Edits to a helical minibinder against a Bacillales phage-like protein

Target, a phage-like protein from Bacillales (possibly one domain of it): MKLVLRINGKPKTFTVSFVSGRMLRKTLEISKNTNFNNVTLEALDTLVEFVVELFEKQFTVDEFYDGIEADKLLQSVMDCIYQVTGKAAKALEPLSDPNA

Starting binder, 76 residues: SRKRRRELEEALSLLKELLAVQLKNIDDAENQYKKHFKDKNFDKESTKQFIKKWKDQKKDIQRMIKKVEKLLEALD

Computed backbone of the complex, before any changes:
Amino acid sequence: MKLVLRINGKPKTFTVSFVSGRMLRKTLEISKNTNFNNVTLEALDTLVEFVVELFEKQFTVDEFYDGIEADKLLQSVMDCIYQVTGKAAKALEPLSDPNA
Amino acid sequence: SRKRRRELEEALSLLKELLAVQLKNIDDAENQYKKHFKDKNFDKESTKQFIKKWKDQKKDIQRMIKKVEKLLEALD
């Protein structure tokens, strides 16, 4: 997964390739408990904390809020969820093979 | 085998949890599109591409669920 934040006036790319079972559980929990049609300030902070933890705290909550384009914030969170769920599904694909 | 059945049942349970995430996120995004598609400030093209991306992942998960269900039936 990749995320670009503006830090000290310059774009910086952060990457993470490992998603723990704990982060998968958090991803499912966040998805179930968040109304993405009407995101409260508390929900927004929870979503940002989730992204920071998913990226192994390579940036802070403040750095995320300051570095993300406002119109990209929710899209970036949803893309993280999409990537985590896609990775989990791909890991299960060999079990669905009748030749296994 | 009890090990094979248990693995398939655990995979099916997780696939169903992932499907619930897909269905909810598609529904939320479609509701946002309906509310805002006439709003000049709304990025409807980005929202449409987002919905398509999630629907494609949903279809892959649904396909895997069907395959796992068939494998479970074959164990009986």

The site is mostly helical. The binder's first helix lies along target L24, L28, S31 and K32, reaches the loop carrying F36 and N37, and also meets the target's stretch from M78 to L92. Its second helix follows that stretch onward to target P98. All structures and outcomes here are computed, and none has been confirmed by experiment. Each round is compared with the reference, the best design so far.

1. What is the expected binding outcome of N25Q? Prediction: probably improved binding. In the first helix, binder N25 rests against target M78, whereas Q25 reaches target F36. The extra methylene may give the amide a more useful reach, even though binder D28 loses its hydrogen bond to target N37. N25Q is kept.

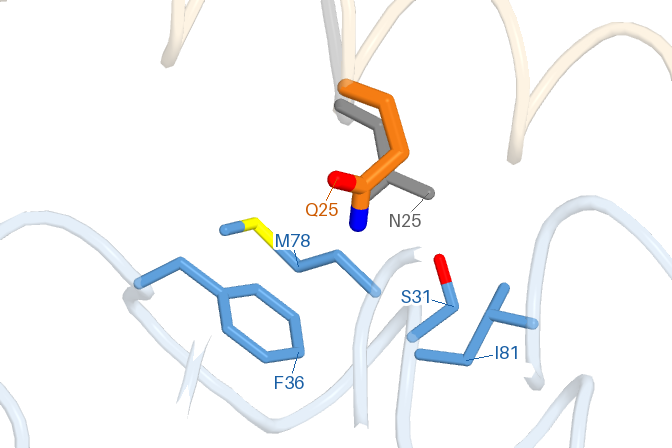
N25Q, with the old side chain gray, the new one orange, and target S31, F36, M78 and I81 blue. Only one of the repeated predictions is pictured each time, with dashes for its possible hydrogen bonds; the text follows the consensus of the predictions, so the two can differ.

2. Could D28Y cost the binder some of its grip? Prediction: no, the modelled grip tightens. Binder D28 only grazes the target's loop, while Y28 packs against target F36, N37 and M78. An aromatic ring probably suits this partly nonpolar patch better than a short, charged group. Binder Q25 gives up target F36 in the process. D28Y joins the reference.

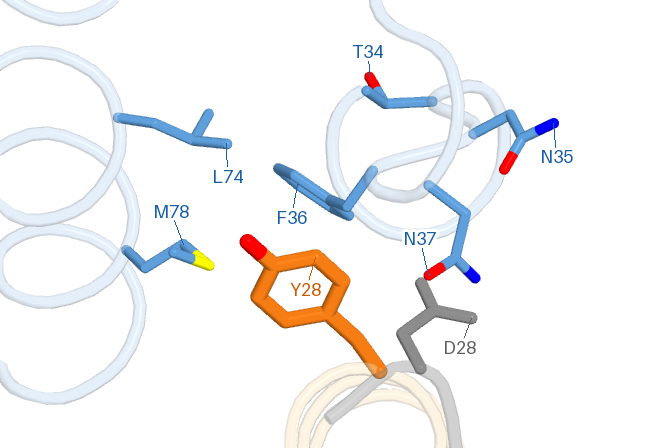
D28Y beside target F36, N37, L74 and M78.

3. Is L8Y affinity-enhancing, affinity-reducing or neutral? Prediction: neutral. Early in the first helix, binder L8 just brushes target L95. Tyrosine makes fuller contact, but extra packing at this edge seems to add little. The reference stands.

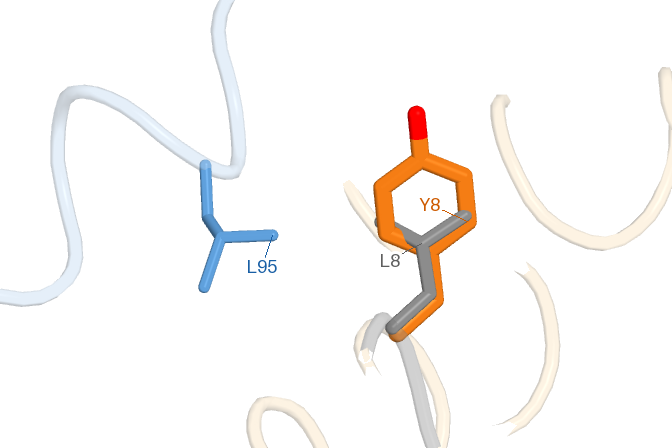
L8Y beside target L95.

4. Suppose L18K were present: would this be a poorer binder? Prediction: yes, a far poorer one. Binder L18, in the first helix, nestles against target T85, A88 and A89. The lysine variant cannot be placed reliably on the target, plausibly because it would bury a charge among small, uncharged side chains. Leucine stays.

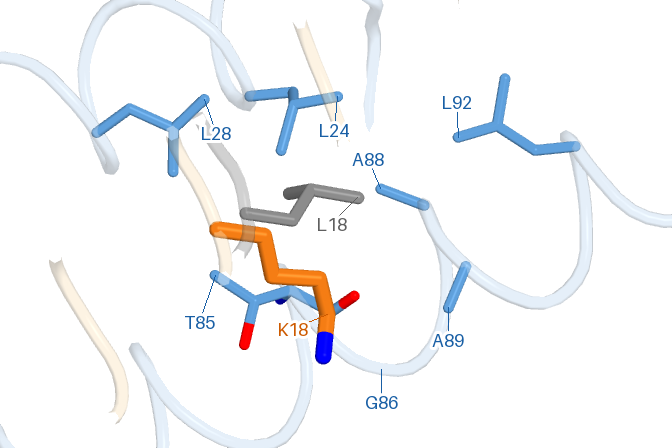
L18K with target T85, A88, A89 and L92.

5. What is the likely effect of L71V? Prediction: likely no real change. Late in the second helix, binder L71 touches target S96 and P98. The shorter valine retains only P98, while binder L8 settles against target L95. Leucine's full length appears dispensable, but the edit is not adopted.

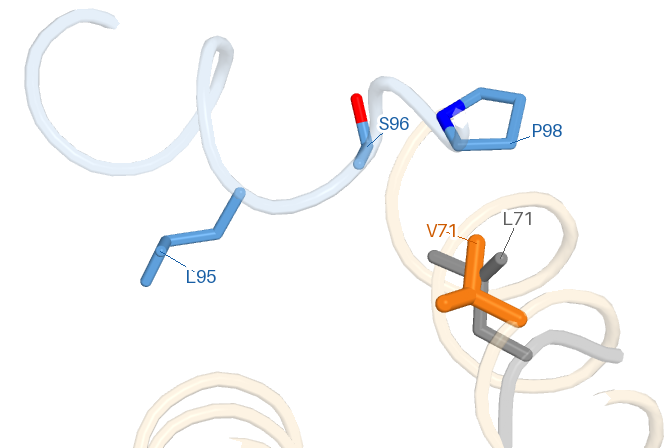
L71V with target L95, S96 and P98.

6. Should we worry about binding with K24T and K67N together? Prediction: no, binding should improve. Binder K24 hydrogen-bonds to the backbone of target S31, K32 and T34; threonine trades those bonds for packing against target F36. In the second helix, binder N67 keeps lysine's contact with target S96 and adds a hydrogen bond to its backbone. Binder Y28 also reaches target L74. Shorter, neutral side chains may fit more snugly, though neither edit can be credited alone. Both are carried forward.

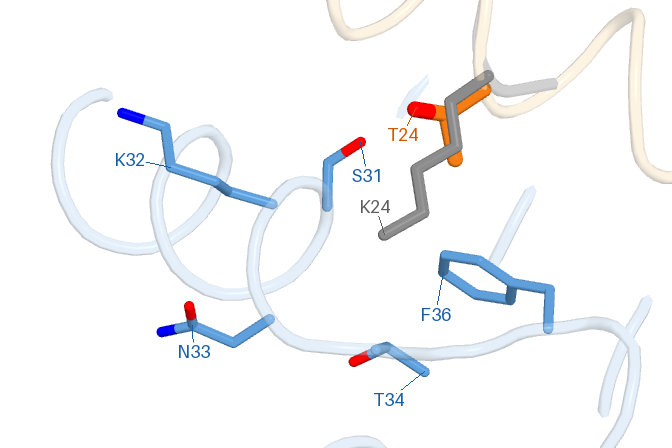
K24T with target S31, K32, T34 and F36.

7. What binding outcome should we expect from Q22T? Prediction: probably unchanged binding. Binder Q22, in the first helix, skims target T85, and threonine makes no lasting contact. Binder Q57 switches its hydrogen bond from the backbone of target Y82 to that of G86, and binder T24 and Y28 lose some packing. These shifts apparently matter little overall, and Q22 remains.

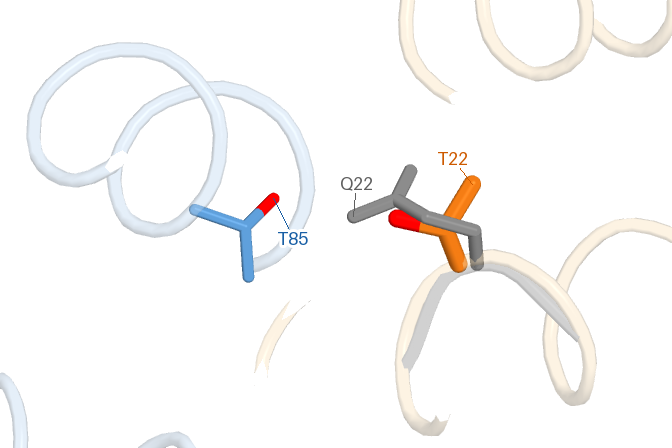
Q22T near target T85.

8. Could W54L loosen the binder's hold? Prediction: no, the hold is expected to tighten. In the second helix, binder W54 covers target I81 and Y82, while leucine touches only Y82. Binder Q25 now packs against target I81 and hydrogen-bonds to the backbone of target M78, and binder Q22 meets target T85. Removing the bulky ring may let the first helix settle in, although binder V21 and Y28 shed some contacts. W54L enters the reference.

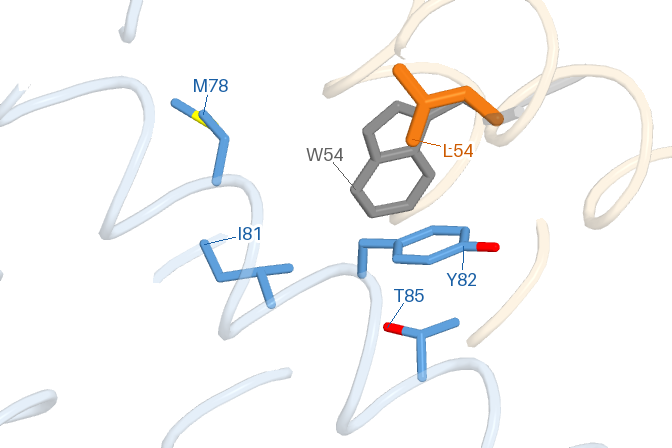
W54L with target M78, I81, Y82 and T85.

9. Would you class A11M with V21Q as affinity-enhancing, affinity-reducing or neutral? Prediction: strongly affinity-reducing. In the first helix, binder A11 lightly touches target L92 and L95, and binder V21 sits against target S31. The variant has no trustworthy bound arrangement. Crowding by methionine or burial of glutamine's amide could be responsible, but the pair does not separate them. Both are dropped.

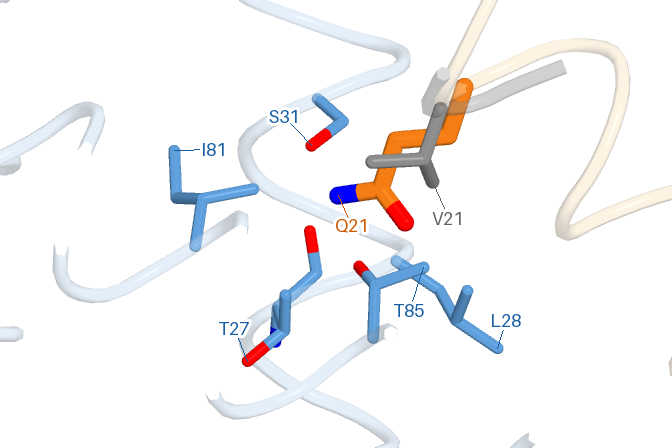
V21Q, with the variant laid onto the earlier design's pose, near target L28, S31, I81 and T85.

10. If L8P were present, would the design bind less well? Prediction: yes, far less well. Leucine's faint contact with target L95 disappears and the binder shifts. Binder L14 leaves target L92 and binder L18 leaves target A88 and A89, with binder L12 and L15 moving in. Since tyrosine is tolerated here, the likely cause is proline's disruption of the helix. The edit is discarded.

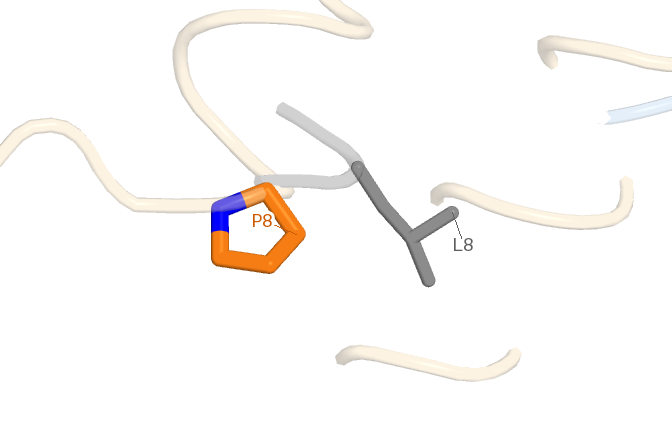
L8P, with the old binder laid onto the new pose and no target residue close enough to draw.

11. What is the likely effect of F50Y plus V68Y? Prediction: likely a loss in binding. In the second helix, binder F50 lies against target Q75, M78 and Y82; tyrosine keeps only the Q75 packing and hydrogen-bonds to the M78 backbone. Binder Y68 exchanges valine's contact with target S96 for a hydrogen bond to the backbone of target L92, and binder M64 and N67 also lose S96. The new bonds may not repay the lost packing, though either edit could be at fault. Neither is kept.

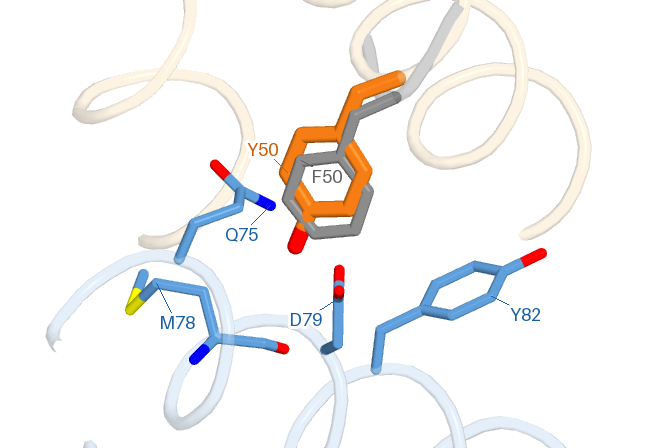
F50Y with target Q75, M78, D79 and Y82.

12. Is L14M any cause for concern? Prediction: no, it seems to leave binding alone. Binder L14, in the first helix, bridges target L24 and L92. Methionine retains both and adds target L28, suggesting that either nonpolar chain suits this leucine patch. The reference keeps leucine.

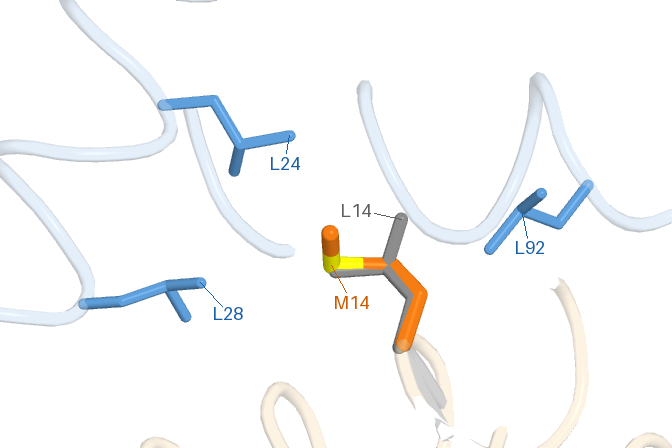
L14M among target L24, L28 and L92.

13. What is the expected outcome of L14W with Y28I? Prediction: probably diminished binding. Binder W14 contacts target L24 and L28 but loses L92, which leucine and methionine both reach. Binder I28 retains tyrosine's contacts with target F36 and M78. Elsewhere, binder Q22 and T24 lose packing, and binder D27 loses its hydrogen bond to target N37. Tryptophan may be too bulky, or isoleucine may support the loop contacts less well. Both are set aside.

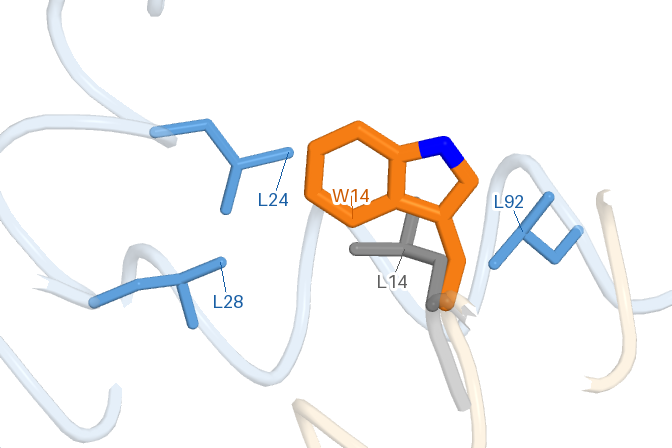
L14W among target L24, L28 and L92.

14. Could L23E and Q32M cost the binder some grip? Prediction: no, the modelled grip stays as before. Neither first-helix position holds a consistent contact with the target, before or after, which probably explains why such different chemistry is tolerated. The reference is unchanged.

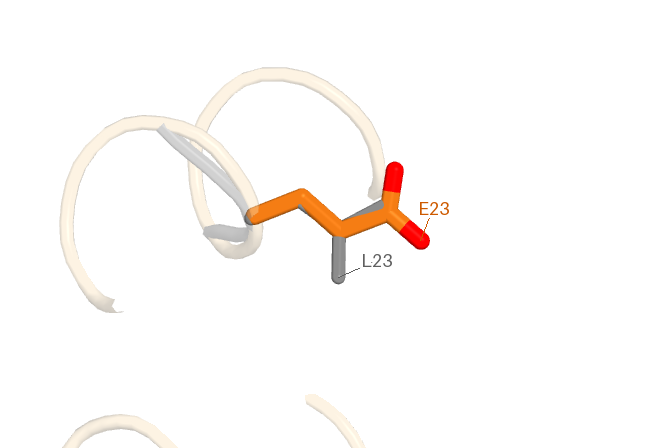
L23E, with no target residue near enough to show.

15. Is F37K with K53D affinity-enhancing, affinity-reducing or neutral? Prediction: neutral. Binder position 37 lies in a loop and engages the target with neither side chain. In the second helix, binder D53 leans on target Y82 just as K53 does, so that contact seems not to need a positive charge. Neither edit is adopted.

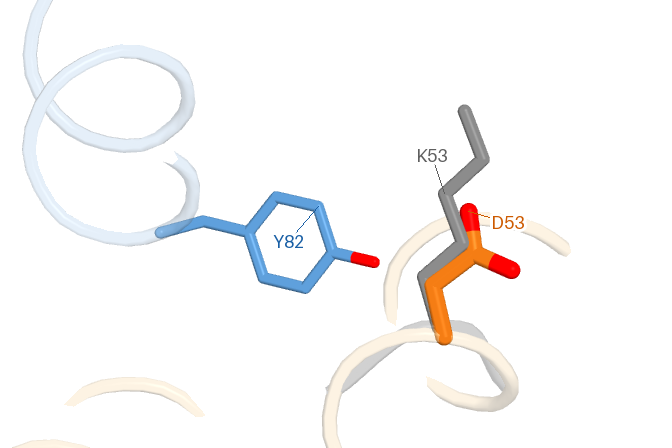
K53D beside target Y82.

16. Suppose R4K were present: would binding suffer? Prediction: no, it should be about as good as before. At the start of the binder's first helix, arginine grazes target A100 and lysine grazes target L95. Both are positive and peripheral, so the swap plausibly matters little. R4 stays.

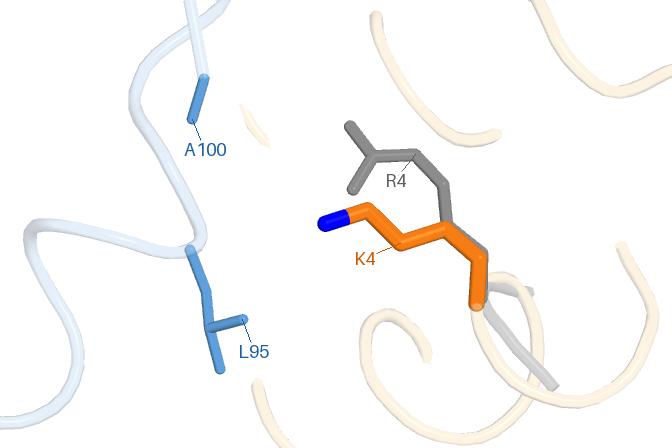
R4K near target L95 and A100.

The best design overall is the reference from round 8, which carries K24T, N25Q, D28Y, W54L and K67N. It is predicted to bind far better than the start, with a confidently modelled interface.

Its sequence: SRKRRRELEEALSLLKELLAVQLTQIDYAENQYKKHFKDKNFDKESTKQFIKKLKDQKKDIQRMIKNVEKLLEALD

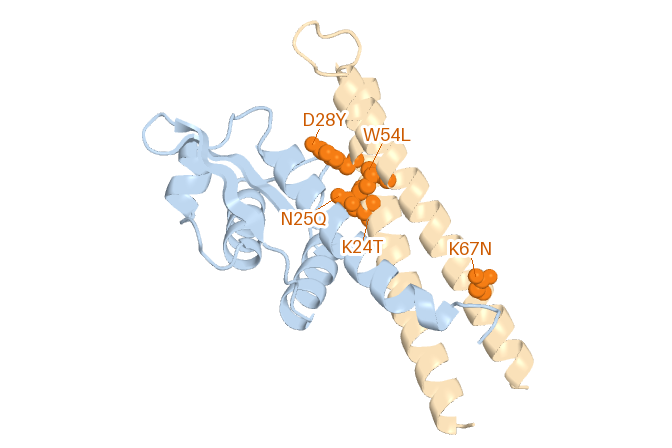
The whole final complex, with the target pale blue, the binder pale orange, and side chains that differ from the start as orange spheres.

What does this target want from a binder? The predictions favor a nonpolar core on the first helix: leucine or methionine at binder position 14 for target L24 and L92, and leucine at 18 for target T85, A88 and A89. Beside it, binder E17 forms a salt bridge with target K32, though no round tests it. Farther along, they favor glutamine at 25 for target M78 and I81, and tyrosine over aspartate at 28 for target F36 and M78.

On the second helix, the favored design sets binder F50 and L54 against target Y82, with leucine preferred to tryptophan at 54. Binder T24 and N67, favored as a pair, meet target F36 and S96 at opposite ends of the site.

The predictions argue against lysine at binder position 18 and proline at 8. They also disfavor enlarging 11 and 21 together, placing tyrosine at both 50 and 68, and combining L14W with Y28I. The other substitutions tried at the edges or away from the interface make little predicted difference.